# Mutational analysis of an antibody Fv against CutA

The target was the divalent-cation tolerance protein CutA from an unclassified Campylobacter.

Target sequence: MIVLSTTASKKEAKALGKLLLEKRLVTCVQRLKIKSMYRWENTLCKAKEYLLILKTTKENLNELESIVKANHSYEVPQFVALKADFISKEYKKWLEKECKSVKNSKKNKA

Starting Fv, numbered sequentially along each chain: VH: QVQLKESGPGLVQPSQTLSLTCTVSGFSLTEYFVNWVRQATGRGLEWMGGVFTEAFIEYNSALKSRLTITRDTSKSQVFLKMHSLQSEDTATYYCARLVPTNIKIGFTFDAWGQGTTVTVSS VL: DIQMTQSPASLSASLGETVTIECRASEDISNKLAWYQQKPGKSPQLLIYNAKKLETGVPSRFSGSGSGTQYSLKINSLQSEDVASYFCQHSYNFPFTFGGGTKLELK

The predicted pose of the binder on its target:
């Protein structure tokens, strides 16, 4: 699974990414500086943000979303999950190995 | 009823450490942000910083080297420590509730404490 | 850091007049601007957010305008209780910064 989120600053993106890696909810965090243009309350708005590209497993999505929401400065943070149609065999092994197992963490689910 | 109240010493000597407490009521620190803003006599308002999440704390770069902001959400308290005080740190110190105004970054201070005046004198 | 420049620094006006306070940002802040009123001896109070939106309880004689780097606060039909200092503030990025303030007095 690939999950997209955005933060207001590089510091926030680093802090959130580090937290998610420490909790083993993601295997990899990539960051990009982006410019956003969007509508809010009938107004065209702009922002400079950081895009987070998160590599995770489907089994961790619910906990990942909860931790992102609880640790994000936006009231309604972007959380968009994309299913990969293809993942190379060695990359998939690494991704799954470094994410925590939901079976081992089911009693931590709140 | 949203309320914020700053407390701490009114008089501090140069080179000492300032410690302030902001006690809030009528809202939860897990749902709303509180930041510190100060106002020196004859100067404008200066944003100092605040805790946004447990992992994300932001400071004004001019103060970052001397400033630590922490919170205790279970006690509804926000703390400010600033060391190496000088006379230019004489100001009224406010804690204020920071609220989002946008789906992305965009914030205002919609409720302010009464402020606490701190004088740095030898 | 984004610099916020307010003008004028002080302003004297008569009751019933219309006054305008200007705020210029050093870069485009995309309407992420607030105005605060601070009466003598009191804490600041939010007047306007998102450049043009009145906070609850603020009289309709206050209005905000502008976009990009240039913003204005307008007070129609000045009242005696409007004697205060006024500050703009951006929240486009960190750090948040304030304008230097405008002190409004009655003639």
């Amino acid at each position: 699974m690939i999950v997209l989120s955005t933060t207001a600053s590089k510091k926030e993106a680093k802090a959130l990414g580090k937290l998610l890696l420490e909790k083993r909810l993601v295997t990899c965090v990539q960051r990009l500086k982006i410019k956003s243009m969007y509508r809010w309350e009938n107004t065209l708005c702009k922002a400079k943000e950081y895009l987070l590209i998160l590599k995770t497993t489907k089994e961790n999505l619910n906990e990942l979303e909860s931790i992102v929401k609880a640790n994000h400065s936006y009231e309604v943070p972007q959380f968009v999950a994309l299913k990969a149609d293809f993942i190379s065999k060695e990359y998939k092994k690494w991704l799954e190995k470094e994410c925590k197992s939901v079976k081992n963490s089911k009693k931590n689910k709140a | 009823q949203v309320q914020l109240k700053e407390s701490g010493p009114g008089l501090v000597q140069p080179s000492q450490t300032l410690s302030l407490t902001c006690t809030v009521s009528g809202f939860s620190l897990t749902e709303y942000f509180v930041n510190w803003v100060r106002q020196a006599t004859g100067r404008g308002l200066e944003w100092m910083g605040g805790v946004f999440t447990e992992a994300f704390i932001e400071y004004n770069s001019a103060l970052k080297s001397r400033l630590t902001i922490t919170r205790d959400t279970s006690k509804s308290q926000v703390f400010l420590k600033m060391h190496s005080l000088q006379s230019e740190d004489t100001a009224t110190y406010y804690c204020a509730r920071l609220v989002p105004t946008n789906i992305k970054i965009g914030f205002t201070f919609d409720a302010w404490g009464q402020g606490t005046t701190v004088t740095v004198s030898s | 850091d984004i610099q916020m420049t307010q003008s004028p620094a002080s302003l004297s006006a008569s009751l019933g007049e219309t006054v305008t306070i200007e705020c210029r940002a050093s870069e485009d802040i995309s309407n992420k601007l607030a105005w605060y009123q601070q009466k003598p001896g009191k804490s600041p109070q939010l007047l306007i957010y998102n450049a043009k939106k009145l906070e609850t309880g603020v009289p309709s004689r206050f209005s905000g305008s502008g976009s990009g780097t240039q913003y204005s606060l307008k007070i129609n039909s000045l009242q005696s209780e409007d004697v205060a200092s006024y500050f703009c503030q951006h929240s486009y990025n960190f750090p948040f910064t304030f304008g230097g303030g405008t002190k409004l007095e009655l003639k």

All structures and effects on binding were computed, and confirming them would take experiments.

## Contacts with the target's strands and helices

The first mutant combined VH F56H/I103K with VL Y92L. Originally, VH Phe56 lay against target Lys11 and Glu12, VH Ile103 against target Tyr38, Trp40 and Val76, and VL Tyr92 against target Ala47 and Lys48. The mutant scored far below the starting design. No reliable binding mode was predicted; a charge in the hydrophobic site of VH Ile103 was one plausible cause.

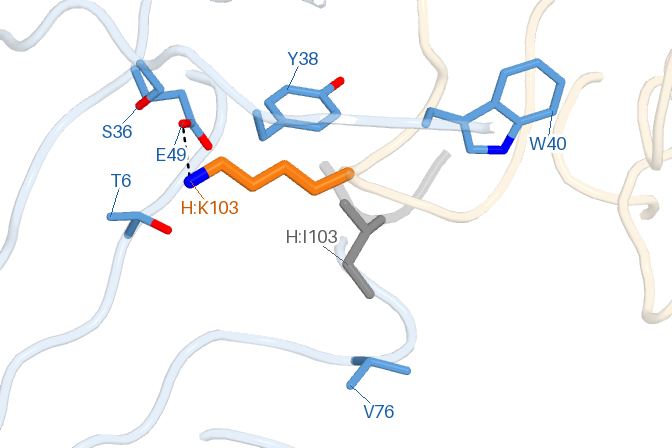
VH I103K near target Tyr38, Trp40 and Val76, with the old side chain gray, the new one orange and target residues blue. Each close-up shows one of several predicted models, with close polar atoms joined by dashes; a bond that most other predictions lack is treated as absent in the text.

VL S30R replaced a serine that touched target Lys46 and hydrogen-bonded to its backbone. This mutation alone was expected to reduce affinity greatly. The complex could not be modelled with confidence, suggesting that arginine fitted poorly so close to the target backbone.

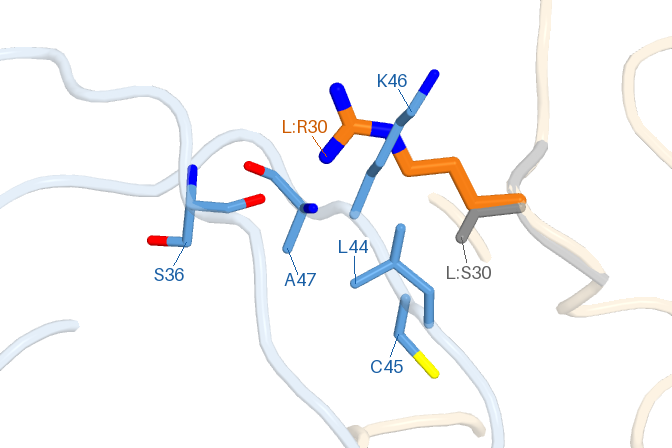
VL S30R, overlaid on the earlier design's pose, near target Cys45, Lys46 and Ala47.

VH A55V enlarged an alanine that only grazed target Ala15. It scored above the starting design and became the best design so far. Valine rested against target Ala15 and Leu19, probably covering more of this nonpolar helical patch.

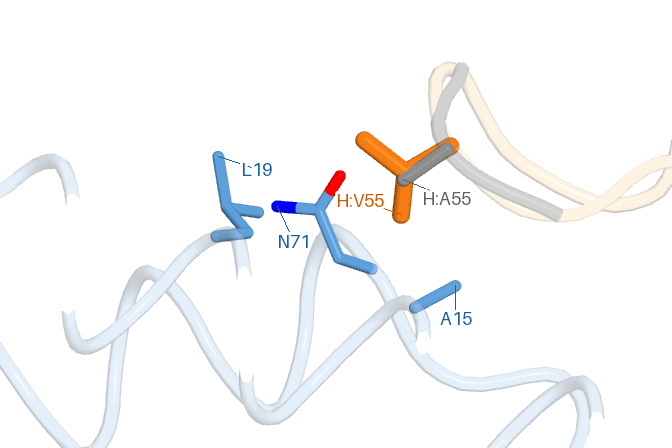
VH A55V beside target Ala15, Leu19 and Asn71.

## CDR-H3 and neighbouring loops

In VH N102D/I103V with VL S30T, both original VH residues contacted target Tyr38 and Trp40, while the serine bonded to the target Lys46 backbone. The mutant was far inferior by the score to the best design so far. Both VH replacements kept their contacts, but threonine lost the backbone bond, and the salt bridges from VL Glu27 and Asp28 to target Lys48 and Lys46 disappeared. A disturbed CDR-L1 or the new charge beside aromatic rings could have been responsible.

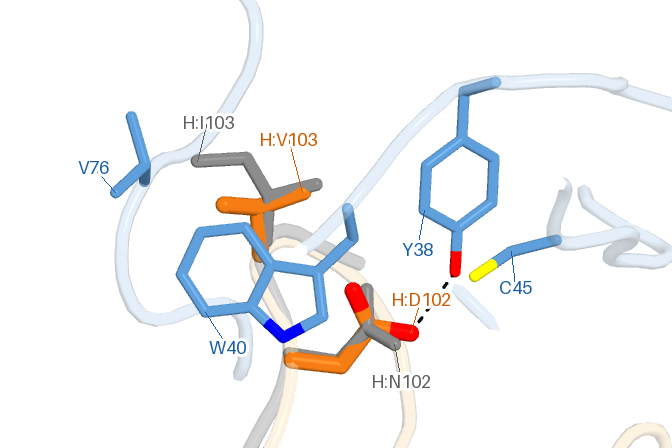
VH N102D/I103V beside target Tyr38, Trp40 and Val76.

VH F33L/F56L/K104T altered two phenylalanines touching target Ser73, the second also touching Lys11 and Glu12, and a lysine salt-bridged to target Glu49. Affinity was expected to fall. Neither leucine held target Ser73, and threonine hydrogen-bonded to target Tyr38 but could not pair with the Glu49 charge. VH Glu58 also traded its bridge to target Lys11 for a hydrogen bond to Ser9, so lost charge pairing may have contributed.

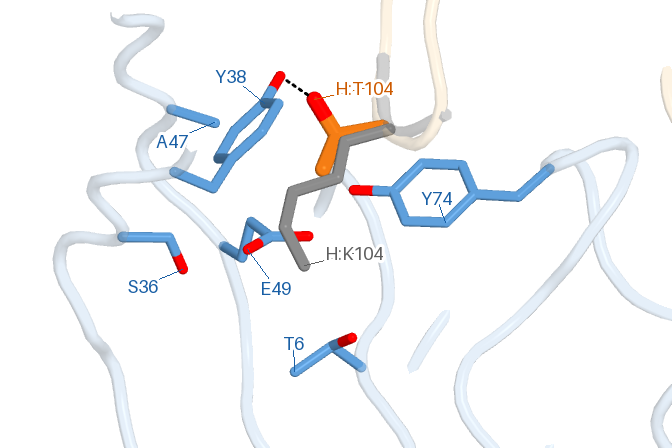
VH K104T among target Tyr38, Ala47, Glu49 and Tyr74.

VH F33R/I105Q/F107Y changed two phenylalanines resting on target Ser73 and an isoleucine on target Ala8. The combination was superior by the score and was carried forward. Arginine added a hydrogen bond to the target Ser73 backbone, glutamine stayed against Ala8, and tyrosine only brushed Ser73. The added bond was a plausible source of the gain, although no mutation was tested alone.

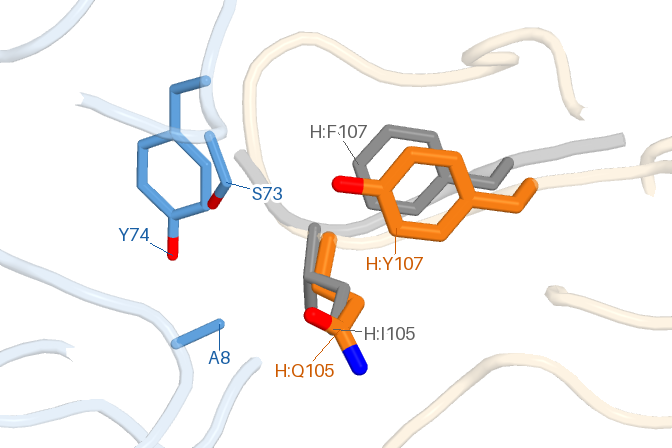
VH I105Q/F107Y near target Ala8, Ser73 and Tyr74.

VH N102S/K104L with VL E27D changed, respectively, the hydrogen-bond partner of target Tyr38 and the salt-bridge partners of target Glu49 and Lys48. It scored far below the best design so far. All of those interactions vanished, probably because serine and aspartate were too short and leucine was uncharged.

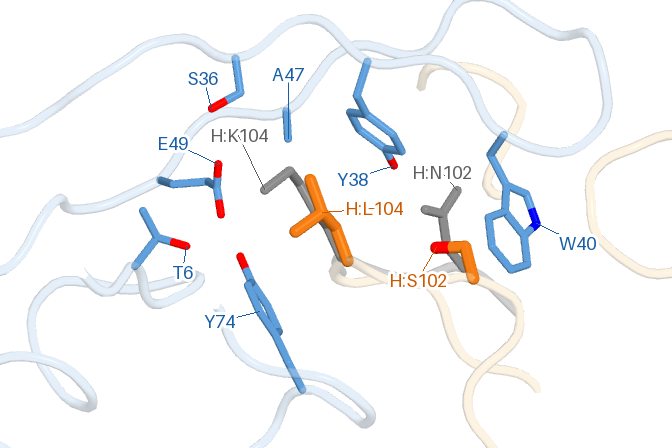
VH N102S/K104L near target Tyr38, Trp40, Glu49 and Tyr74.

VH N102S/Y107E with VL N31D replaced the same asparagine, plus residues in marginal contact with target Ser73 and Thr43. A large reduction in affinity was expected. The marginal contacts stayed marginal, while serine again lacked the bond to target Tyr38. As in the preceding mutant, VL Lys32 lost its bond to the target Lys46 backbone, hinting that VH Asn102 supported a network spanning both antibody chains.

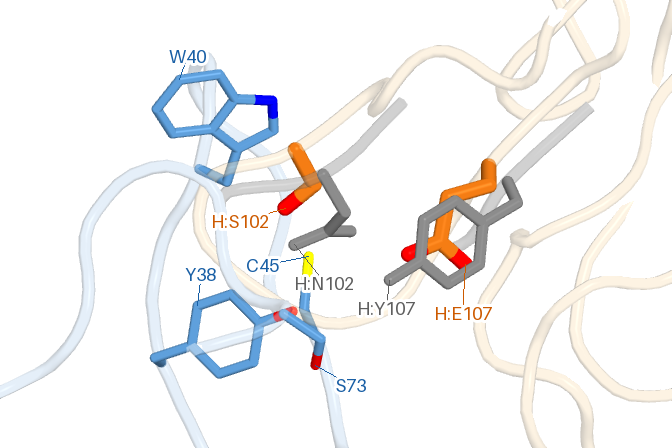
VH N102S/Y107E near target Tyr38, Trp40 and Ser73.

## CDR-L3, CDR-H2 and the central aromatic patch

VH I57T was paired with VL N93E/F94Y. The isoleucine's backbone had bonded to target Lys11, the asparagine had no stable partner, and the phenylalanine touched target Ser9. This mutant was expected to enhance affinity and became the best design so far. Threonine and tyrosine preserved the earlier contacts, and glutamate formed a salt bridge with target Lys48. Better charge complementarity was a likely contributor, though it was not isolated.

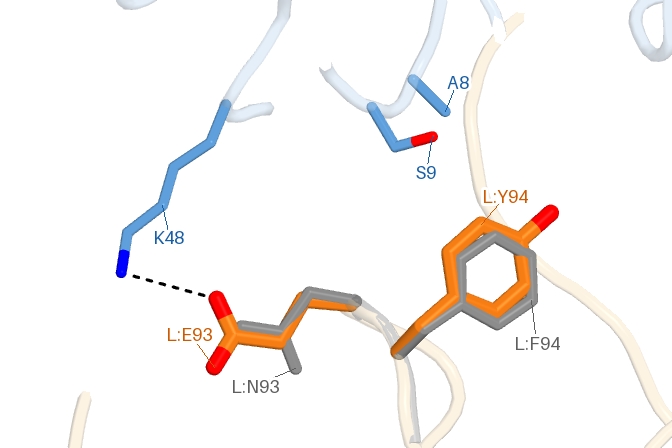
VL N93E/F94Y beside target Ala8, Ser9 and Lys48.

VH F56E/K104P with VL Y92K changed residues contacting target Glu12, Glu49 and Lys48, respectively, among others. The result was far inferior by the score. No dependable complex emerged. Proline could have distorted CDR-H3, and each of the other mutations could have brought like charges together.

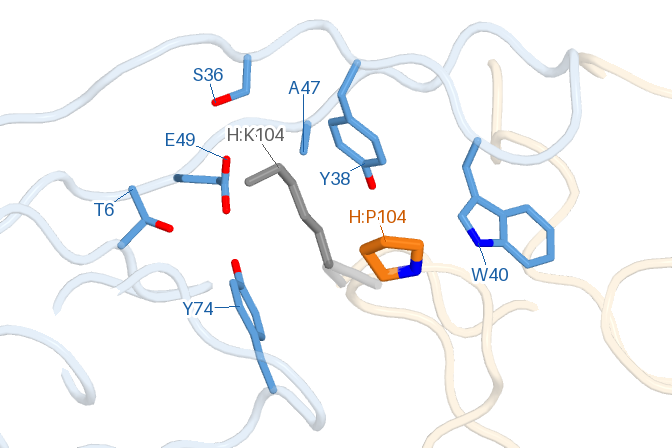
VH K104P near target Tyr38, Glu49 and Tyr74.

VH N102S/I103L with VL N50T altered the pair lying on target Tyr38 and Trp40, plus a VL residue without a lasting contact. It scored far below the best design so far. Leucine made backbone hydrogen bonds with target Glu75 and Val76, but both VH positions left Tyr38, and VH Thr101 lost its bond to target Trp40. The loop appeared to have shifted, with the new bonds failing to compensate.

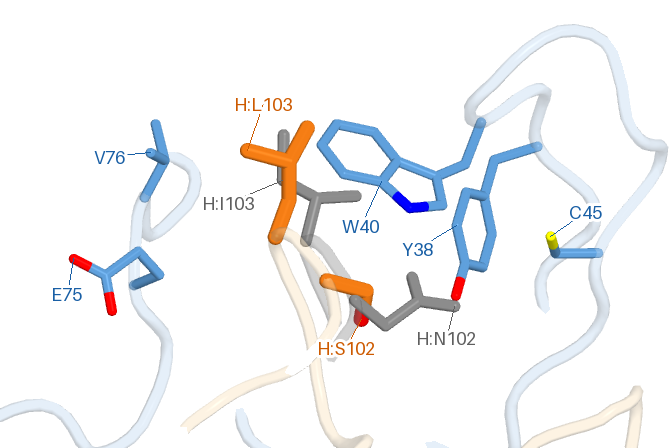
VH N102S/I103L near target Tyr38, Trp40, Glu75 and Val76.

VH K104M changed only the lysine that lay against target Tyr38, Ala47 and Tyr74 and bridged to Glu49. It was expected to reduce affinity. Methionine retained most of the packing but not the salt bridge, which suggested that the positive charge mattered beyond side-chain length.

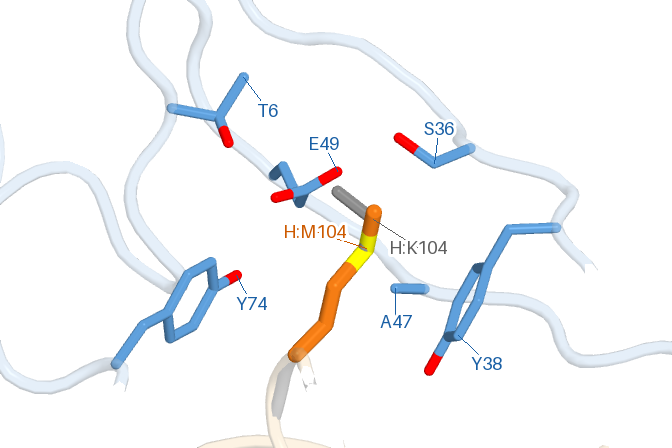
VH K104M among target Tyr38, Ala47, Glu49 and Tyr74.

VH F56L/E58D with VL Y92F modified the ring on target Lys11 and Glu12, the acid paired with Lys11, and the tyrosine on target Ala47 and Lys48. The mutant scored below the best design so far. All these contacts persisted, so they did not explain the decline.

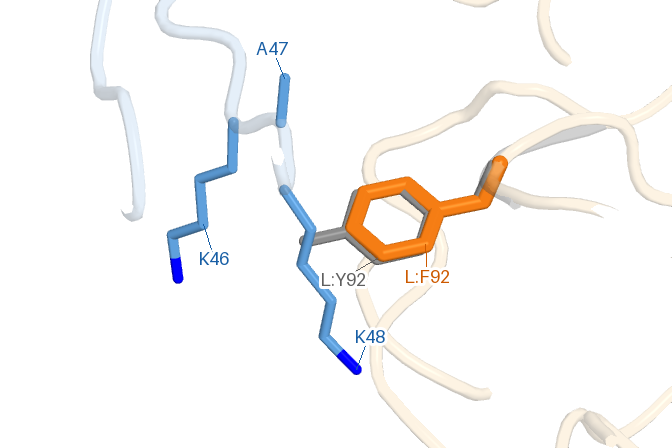
VL Y92F beside target Lys46, Ala47 and Lys48.

VL Y92E put an acid in place of that same tyrosine on target Ala47 and Lys48. By the score, it was far inferior. Glutamate touched target Lys48 without forming a salt bridge and lost Ala47, while VH Thr101 and Ile103 lost contacts with target Trp40 and Tyr38, respectively. The aromatic ring may therefore have helped to seat CDR-H3 as well.

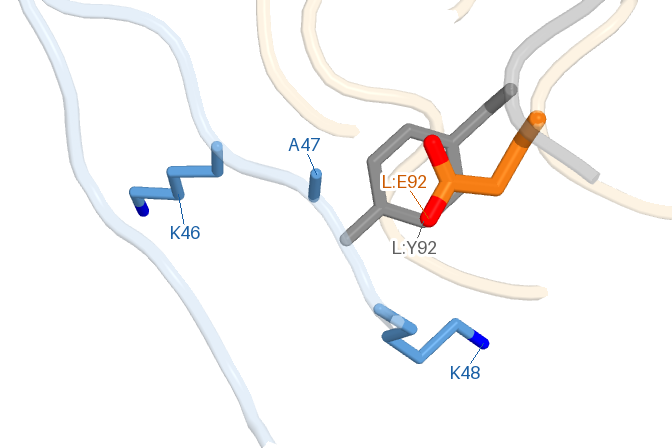
VL Y92E beside target Lys46, Ala47 and Lys48.

## The interface rim and adjoining positions

VH E54I with VL S30L/Y94P replaced a glutamate skimming target Asn71, the serine bonded to target Lys46, and the tyrosine on target Ser9. Affinity was expected to drop sharply. The binding mode was uncertain, as it had been with VL S30R, consistent with a need for a small residue there, although the other mutations may also have contributed.

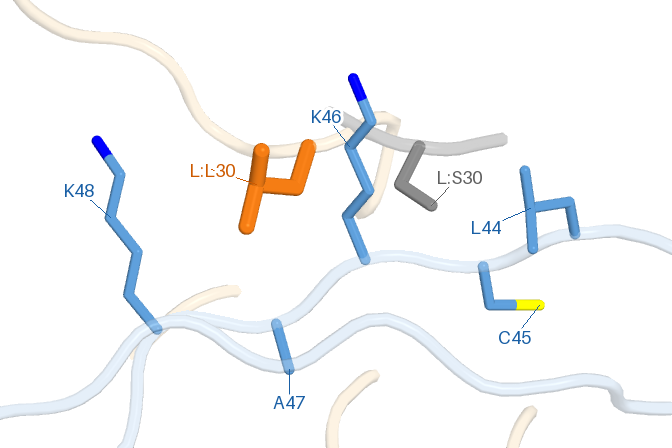
VL S30L near target Cys45, Lys46 and Ala47.

VH V55H/K104L/Q105W changed the partners of target Leu19, Glu49 and Ala8. It scored far below the best design so far. Histidine still touched target Leu19, and tryptophan reached both Ala8 and Tyr74, but leucine gave up Glu49. The missing salt bridge probably explained part of the loss, perhaps compounded by the bulkier rings.

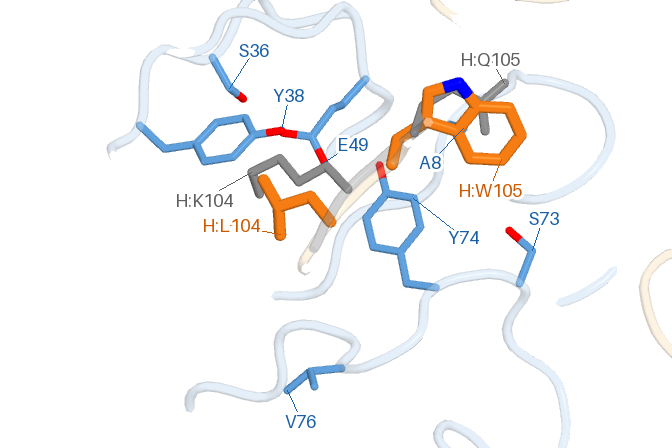
VH K104L/Q105W near target Ala8, Tyr38, Glu49 and Tyr74.

VH Y59N/Y107L with VL N31G replaced two tyrosines in light contact with target Lys11 and Ser73, and an asparagine with no persistent partner. The mutant was inferior by the score. None of the new residues engaged the target steadily; the contacts gave little explanation, though loop shape may have changed.

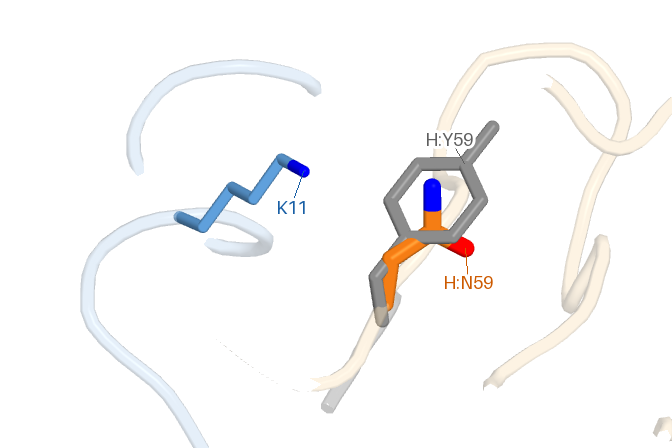
VH Y59N near target Lys11.

## The interface as a whole

The best design overall carried VH F33R/A55V/I57T/I105Q/F107Y and VL N93E/F94Y. It scored far above the starting design, and its interface was predicted with confidence.

Final sequence: VH: QVQLKESGPGLVQPSQTLSLTCTVSGFSLTEYRVNWVRQATGRGLEWMGGVFTEVFTEYNSALKSRLTITRDTSKSQVFLKMHSLQSEDTATYYCARLVPTNIKQGYTFDAWGQGTTVTVSS VL: DIQMTQSPASLSASLGETVTIECRASEDISNKLAWYQQKPGKSPQLLIYNAKKLETGVPSRFSGSGSGTQYSLKINSLQSEDVASYFCQHSYEYPFTFGGGTKLELK

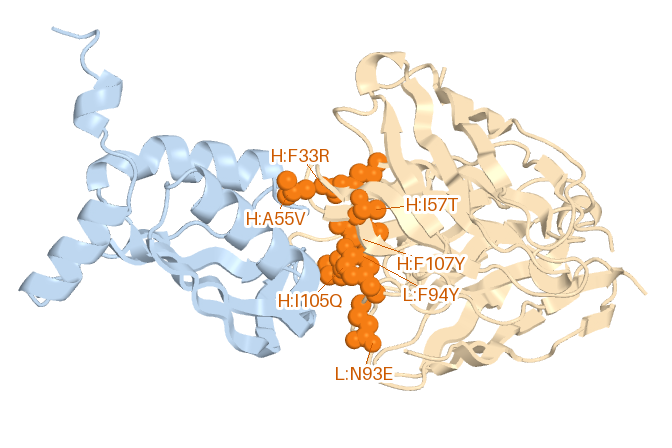
The final complex, with the target pale blue, the Fv pale orange and side chains that differ from the start as orange spheres.

The predictions favored a CDR-H3 anchored on target Tyr38 and Trp40 through the backbone of VH Thr101, a hydrogen-bonding VH Asn102 and a hydrophobic VH Ile103, with positively charged VH Lys104 reaching target Glu49. Along target Lys46 to Lys48, they favored a small VL Ser30, an aromatic VL Tyr92 and acids at VL positions 27, 28 and 93. On the helical side, nonpolar VH Val55 near target Leu19 gave the only gain traced to a single mutation, while aromatic VH Phe56 and acidic VH Glu58 held target Lys11. VH Arg33, bonded to the target Ser73 backbone, belonged to a favored combination.

The predictions disfavored removing the charge of VH Lys104, enlarging VL Ser30 or replacing the ring of VL Tyr92, and every combination that altered VH Phe56, Asn102 or Ile103 scored lower. Expected affinity rose when this core was preserved and contacts were added around it.